Scientist: The target is a lipoyl-binding domain-containing protein from Betaproteobacteria.

Target sequence: MAHFVASPAAHAGEEESEGGKLTAAMPGKVNAVLAKAGETVSKDAPLMVMEAMKMKHAINAPGDGTSSEIFYGVGDQVQEGAPLLTFEAAAV

Starting minibinder: SSRLAARRIIREMEREAKKGELSLKRMRELVRKYAGSPHGLSKKDWNRVVVAFVDLMEEYGLNQ

Here is the predicted structure of the unmutated complex.
């Protein structure tokens, strides 16, 4: 199964910065948007809930930072790899 | 334990949703109270809490 949020072990430096886009790991529908553009959040804060394969999955902040742009709304269908939102990680 | 904390949080969220009082702010406060932070829950239990929150908000017509 493809992992669109990079595994820390596989891409130890690149994805650990947590800058950039959070992408959909599989096709699904946006069930809820909990993030607000410009809002500062802490690691693991819930940003979005998606429905895929009759299950709901939370999309959580990969670290402390800011959700700067949200590309989809409730009810939207997204494809695998779709950019869901941009996330600016706080400096380490 | 993480599972017991998650069940308590979900139970309290259900009570608040029935009264029309559940919100994202309240969910965060309940997590702080029973688990300290999302990190006090396993990933699986945290997902259960977040999904339950969204389901309750929808069920009781509280989402805007």
């Amino acid at each position: 199964m493809a992992h669109f949020v990079a595994s820390p072990a596989a891409h130890a430096g690149e994805e650990e910065s947590e800058g950039g886009k959070l992408t959909a790991a599989m096709p699904g529908k946006v069930n809820a948007v909990l993030a607000k553009a410009g809002e500062t959040v802490s690691k693991d804060a819930p940003l979005m809930v998606m429905e895929a394969m009759k299950m709901k999955h939370a999309i959580n902040a990969p670290g402390d930072g800011t959700s700067s742009e949200i590309f989809y709304g409730v009810g939207d269908q997204v494809q695998e790899g779709a950019p869901l939102l941009t996330f600016e990680a706080a400096a380490v | 334990s993480s599972r017991l904390a998650a069940r308590r949080i979900i139970r309290e969220m259900e009570r608040e949703a029935k009264k029309g009082e559940l919100s994202l702010k309240r969910m965060r406060e309940l997590v702080r109270k029973y688990a300290g932070s999302p990190h006090g829950l396993s990933k699986k239990d945290w997902n259960r809490v977040v999904v339950a929150f969204v389901d309750l908000m929808e069920e009781y017509g509280l989402n805007q």

All structures and binding effects here are computed by a model, not measured.

The first candidate is V54L. The binder's V54, in helix 3, rests against the target's A32, L34 and V49. What does leucine do?

Colleague: It scores far below the starting design, and the model cannot place it reliably. Leucine is hydrophobic too, so its extra length probably fits this patch poorly. Valine stays.

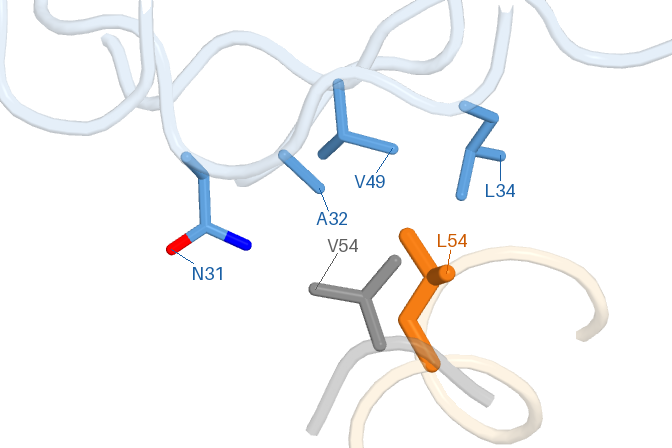
V54L, with the old side chain gray, the new one orange, and target residues N31, A32, L34 and V49 blue. Here and below, any dashes link polar atoms that lie close in one sampled model; the discussion ignores those that don't recur across predictions.

Scientist: Next is P38D/H39Q/V51E. In the binder's loop, P38 touches target D44, while H39 touches target K43 and hydrogen-bonds to D44. V51 lies against target K56.

Colleague: This ranks far lower than the start, with no dependable pose. An aspartate beside target D44 could be repelled, though any of the substitutions might be responsible.

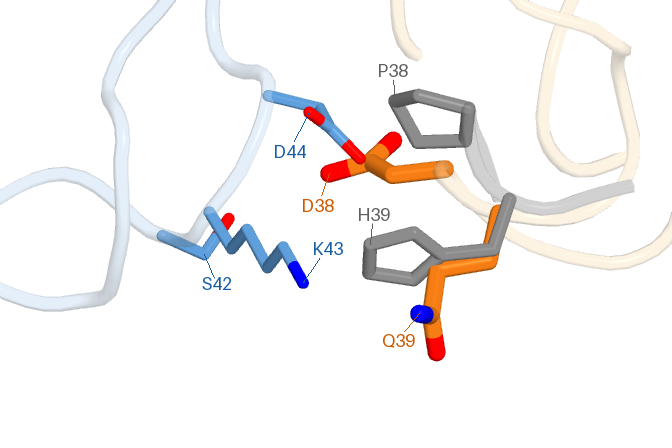
H39Q and P38D, laid onto the earlier pose, near target S42, K43 and D44.

Scientist: And L4E/V51F/D55E? Binder L4 has no steady contact, V51 touches target K56, and D55 forms a salt bridge with that lysine.

Colleague: It scores below the start, and its placement is uncertain. Glutamate preserves D55's charge, so larger side chains around the lysine may be the trouble.

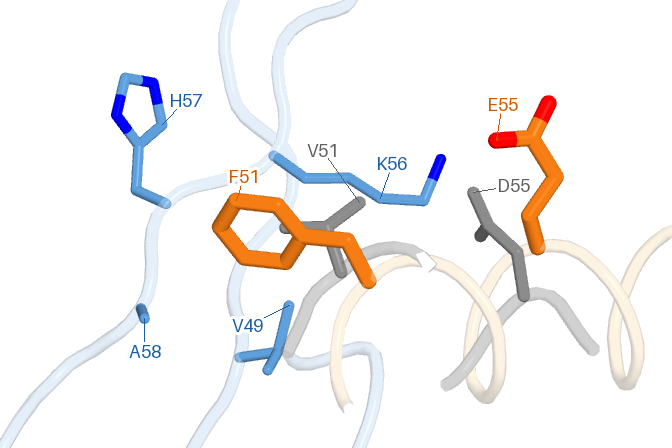
V51F and D55E beside target V49, K56, H57 and A58.

Scientist: What about L4E/R8K/M57R? None of these binder residues consistently touches the target.

Colleague: It ranks about level with the start, which remains the best design so far. The new side chains also stay off the target, which probably explains the tolerance.

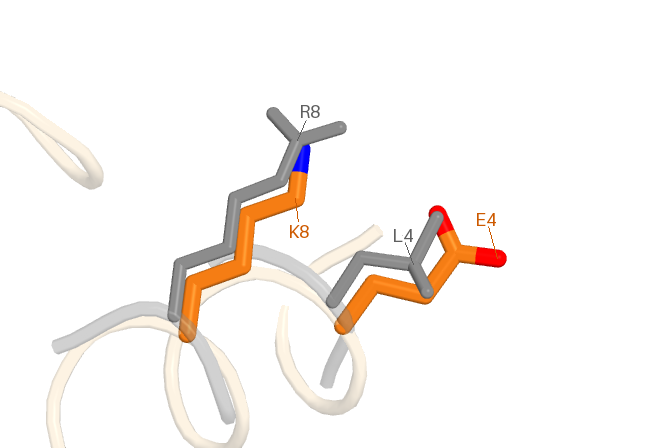
L4E and R8K, with no target residue close enough to draw.

Scientist: H39E/V51Y replaces the histidine touching target K43 and D44, and the valine against target K56.

Colleague: By the model, it is less likely to bind, and no clear pose emerges. Glutamate might repel target D44, or tyrosine might crowd K56. Neither is kept.

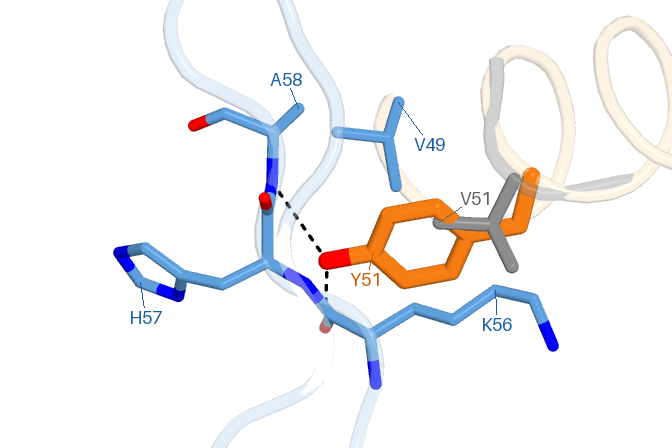
V51Y beside target V49, K56, H57 and A58.

Scientist: How does N47Y/V54Y fare? Binder N47 hydrogen-bonds to the backbone of target A58, and V54 sits on target A32, L34 and V49.

Colleague: Far below the start, without a trustworthy pose. Tyrosine may be too large at 54, as leucine seemed to be, but losing the asparagine could also matter.

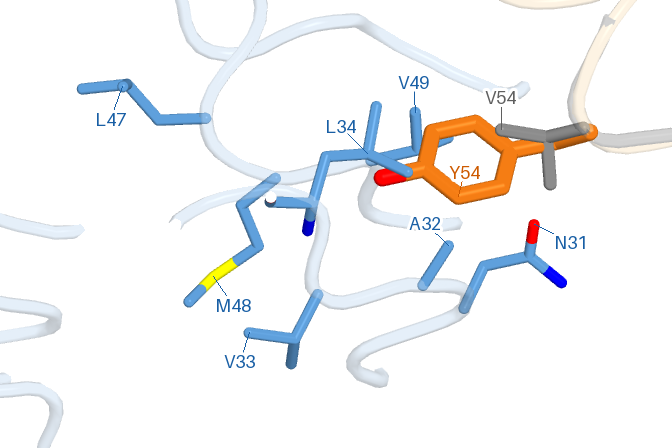
V54Y, laid onto the earlier pose, near target residues including A32, L34 and V49.

Scientist: Then H39K alone, replacing the histidine that touches target K43 and hydrogen-bonds to D44?

Colleague: It ranks higher and becomes the best design so far. K39 itself makes no steady contact. Elsewhere, binder R28 gains a salt bridge with target E39, V31 meets target A45, and the G36 backbone hydrogen-bonds to target D44. The benefit may come from the loop settling differently.

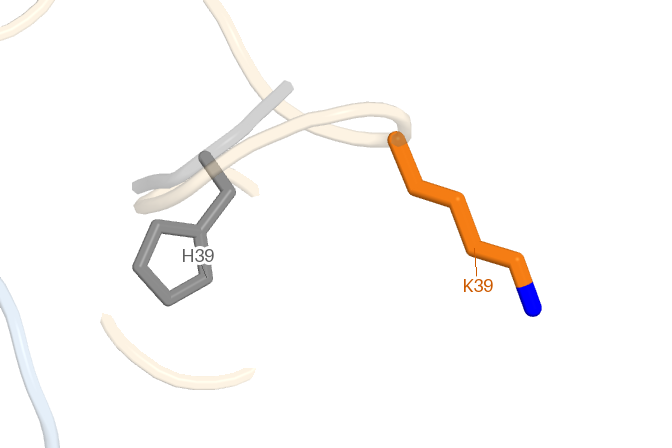
H39K, with the old binder laid onto the new pose and no target residue near enough to draw.

Scientist: With K39 carried forward, what about W46Q? The binder's tryptophan hydrogen-bonds to the backbone of target D44.

Colleague: That scores far below the H39K design and cannot be placed with confidence. Glutamine can also donate a hydrogen bond, so this arrangement may depend on the ring's bulk or reach.

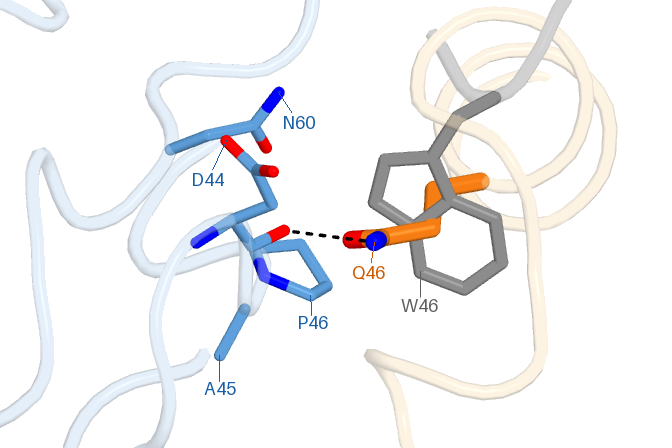
W46Q beside target D44, A45, P46 and N60.

Scientist: Next comes G36N/V50Y/V54L. The G36 backbone bonds to target D44, V50 contacts target P46 and A58, and V54 covers target A32, L34 and V49.

Colleague: It ranks far lower, with no settled pose. V54L did likewise alone and might be explanation enough, so this says little about the other two.

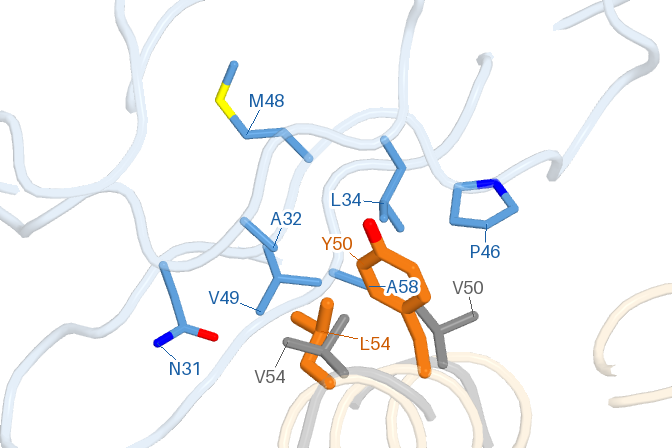
V50Y and V54L, laid onto the earlier pose, near target residues including L34, P46, V49 and A58.

Scientist: R3E reverses a charge in the binder's helix 1, where the arginine has no lasting target contact.

Colleague: The candidate scores below the H39K design. E3 stays off the target too, yet the pose shifts: binder W46 gains contact with target P46, while V31 leaves target A45 and G36 loses its bond to target D44. The contacts don't explain why this substitution moves the binder.

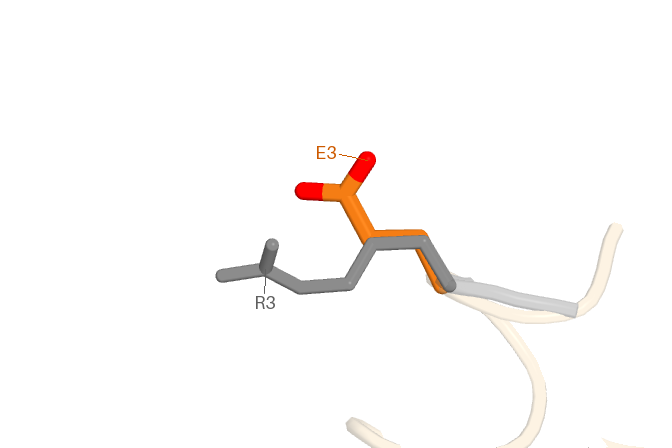
R3E, with no target residue within drawing range.

Scientist: And V54A, shortening the side chain on target A32, L34 and V49?

Colleague: It ranks lower, so valine stays. Alanine only grazes target N31, A32 and V49. The binder shifts, gaining hydrogen bonds to target N60 and the K56 backbone but losing those from G36 and W46 to target D44. With leucine also disfavored, this patch seems to suit valine's intermediate size.

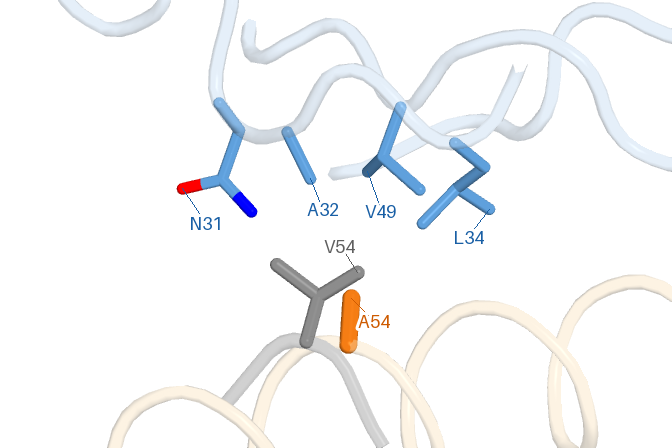
V54A beside target N31, A32, L34 and V49.

Scientist: What of R32K/W46Q/F53Q? Binder R32 has no steady contact, W46 bonds to the backbone of target D44, and F53 just brushes target L34.

Colleague: It scores above the H39K design, and all three are carried forward. In a shifted pose, Q46 rests on target P46, while K32 and Q53 make no steady contact. Binder L24 now meets target L34, and binder K43 meets target D44 and N60. The contacts of M27, R28 and V31 with target P46, E39 and A45, respectively, are lost. Since W46Q alone ranked far lower, one or both companions apparently change what suits position 46.

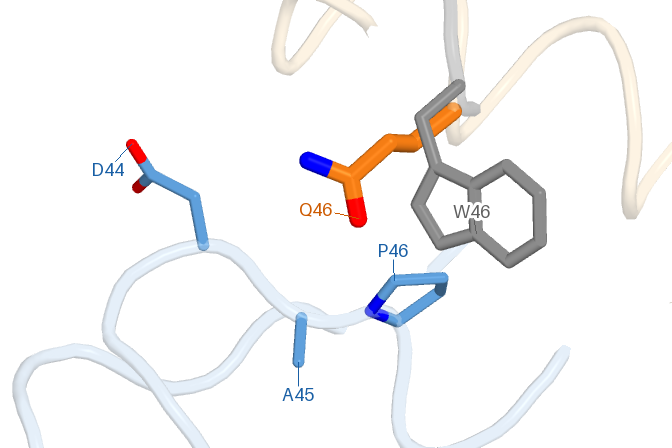
W46Q near target D44, A45 and P46, with the old binder laid onto the new pose.

Scientist: Then what does Q46W do, restoring tryptophan where glutamine now touches target P46?

Colleague: The model makes it far less likely to bind. Tryptophan touches target P46 and regains its bond to the D44 backbone, and N47 bonds to the backbones of target K56 and A58. But the shift costs binder R28 a hydrogen bond to the target's L34 backbone, and binder K43 leaves target D44 and N60. The ring seems to impose a less favorable pose here, so Q46 stays.

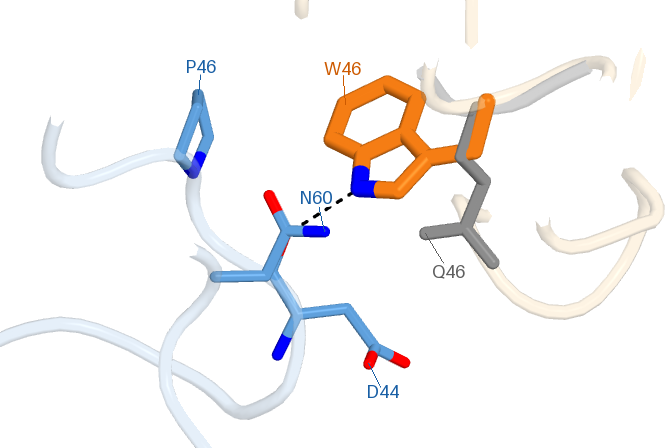
Q46W near target D44, P46 and N60, with the old binder laid onto the new pose.

Scientist: G40A changes a binder loop glycine that has no regular contact with the target.

Colleague: It ranks higher and is kept. A40 has no steady contact either, but neighboring K39 now touches target S42. Alanine allows fewer backbone conformations than glycine and may steady the loop.

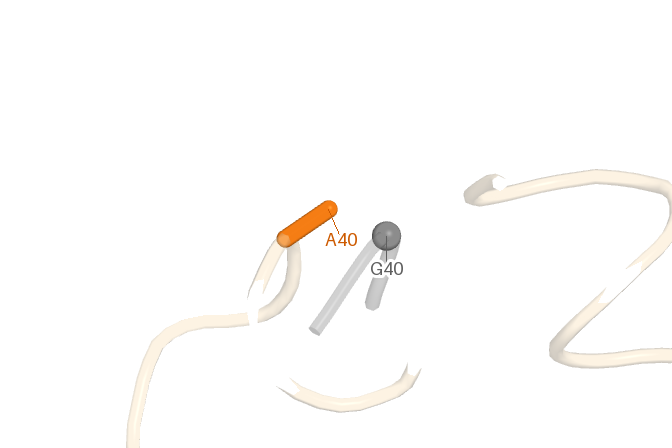
G40A, with no target residue close enough to show.

Scientist: How about D45L/Q46W? Binder D45 has no stable contact, and Q46 lies on target P46.

Colleague: That scores far below the G40A design. L45 stays off the target, while W46 touches target P46 and bonds to the D44 backbone. As the pose moves, V50 and V54 gain contacts, but binder R28, K39 and K43 lose theirs with target L34, S42 and D44, respectively. Tryptophan is the likelier cause.

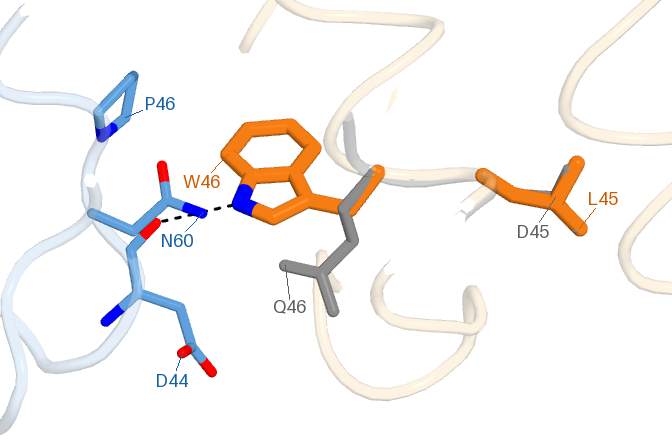
Q46W and D45L near target D44, P46 and N60, with the old binder laid onto the new pose.

Scientist: And Q46W by itself on the G40A design, again replacing the glutamine against target P46?

Colleague: It also ranks far lower. Tryptophan makes the same contacts, and the same three are lost, so the drop does not require D45L. Regaining a hydrogen bond evidently need not compensate for moving the whole interface.

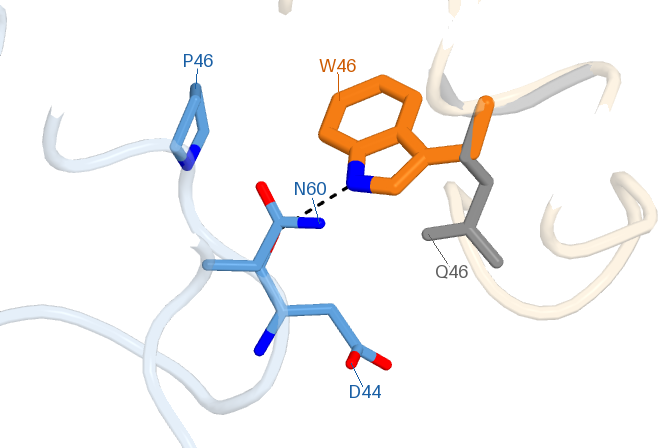
Q46W beside target D44, P46 and N60, with the old binder overlaid on the new pose.

Scientist: R7E/L30I alters binder helices 1 and 2, at residues without steady target contacts.

Colleague: By the model it is more likely to bind, making it the best design so far. Neither new residue holds a contact, and the only addition brings binder R28 near target K36, a like charge. The contacts don't account for the gain.

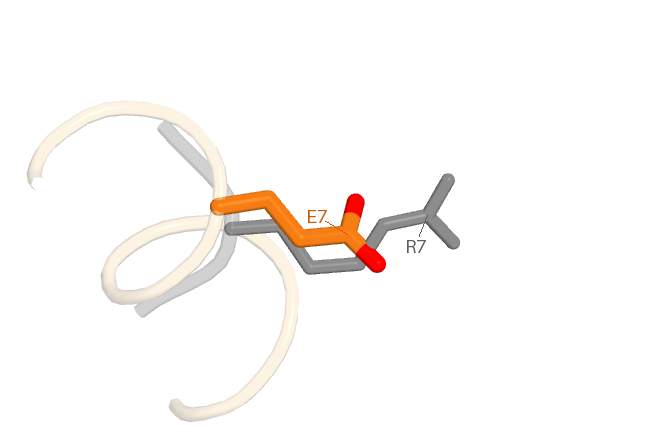
R7E, with no target residue near enough to draw.

Scientist: What about R28M/K39Q/V50W? R28 bonds to the backbone of target L34 near K36, K39 hydrogen-bonds to target S42, and V50 nestles against target L34, P46 and V49.

Colleague: It scores far below the best design so far, with no reliable placement. Tryptophan may overfill the patch, and both hydrogen bonds are at risk, but these effects cannot be separated.

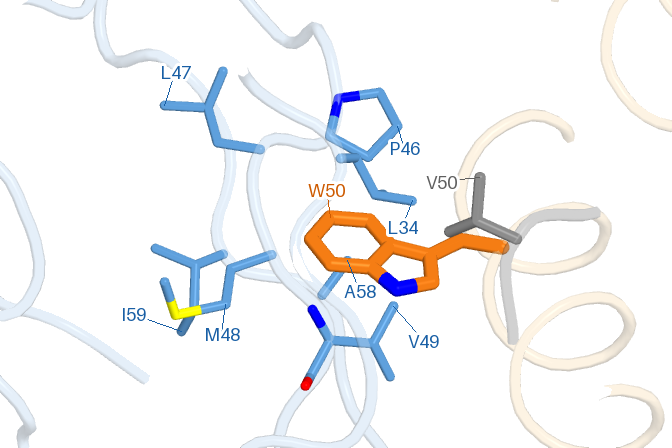
V50W, laid onto the earlier pose, near target residues including L34, P46, V49 and A58.

Scientist: And E59K? This glutamate in the binder's helix 3 has no consistent target contact.

Colleague: It ranks lower and is dropped. Lysine makes no steady contact either, so contacts offer no explanation. It might weaken the attraction between this acidic stretch and target K56.

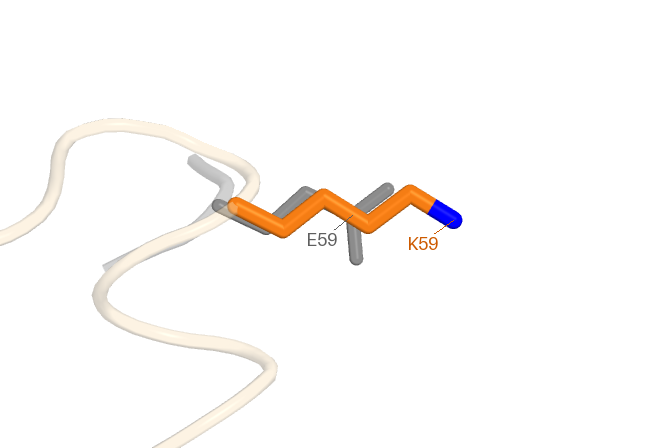
E59K, with no target residue within drawing range.

Scientist: Which design is best overall?

Colleague: The one carrying R7E/L30I/R32K/H39K/G40A/W46Q/F53Q. It ranks far higher than the start, with a confidently predicted interface.

Its sequence: SSRLAAERIIREMEREAKKGELSLKRMREIVKKYAGSPKALSKKDQNRVVVAQVDLMEEYGLNQ

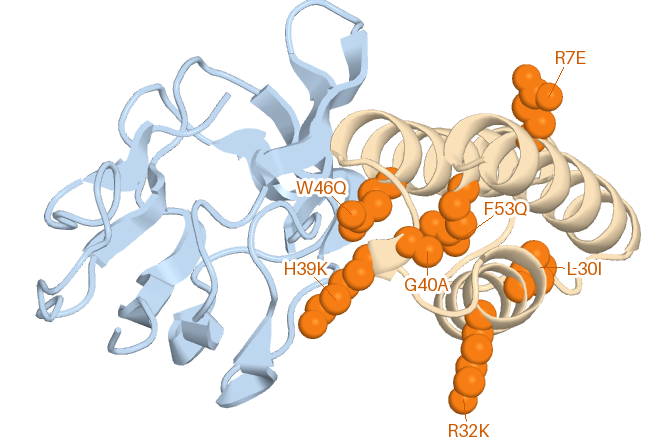
The final complex, with the target pale blue, the binder pale orange, and side chains that differ from the start as orange spheres.

Scientist: So what does this target want from a binder?

Colleague: The predictions favor compact hydrophobic side chains along helix 3: V50 on target L34, P46 and V49, V51 on target K56, and V54 on target N31, V49 and K56. Acidic D55 and E58 form salt bridges with that lysine, although E58 also lies near the target's like-charged E51.

Mostly polar residues surround this core. Binder Q46 rests on target P46, N47 touches target A58 and bonds to N60, and binder K43 meets target D44 and N60. From helix 2, L24 touches target L34 and R28 bonds to its backbone. In the binder's loop, the model prefers lysine at 39, bonding to target S42, and alanine at 40.

The predictions argue against enlarging or shrinking V54, against R3E and E59K, and against tryptophan at 46 once K32 and Q53 are present. Aromatic side chains at binder positions 50 and 51 also look best avoided, though they appear only alongside other substitutions.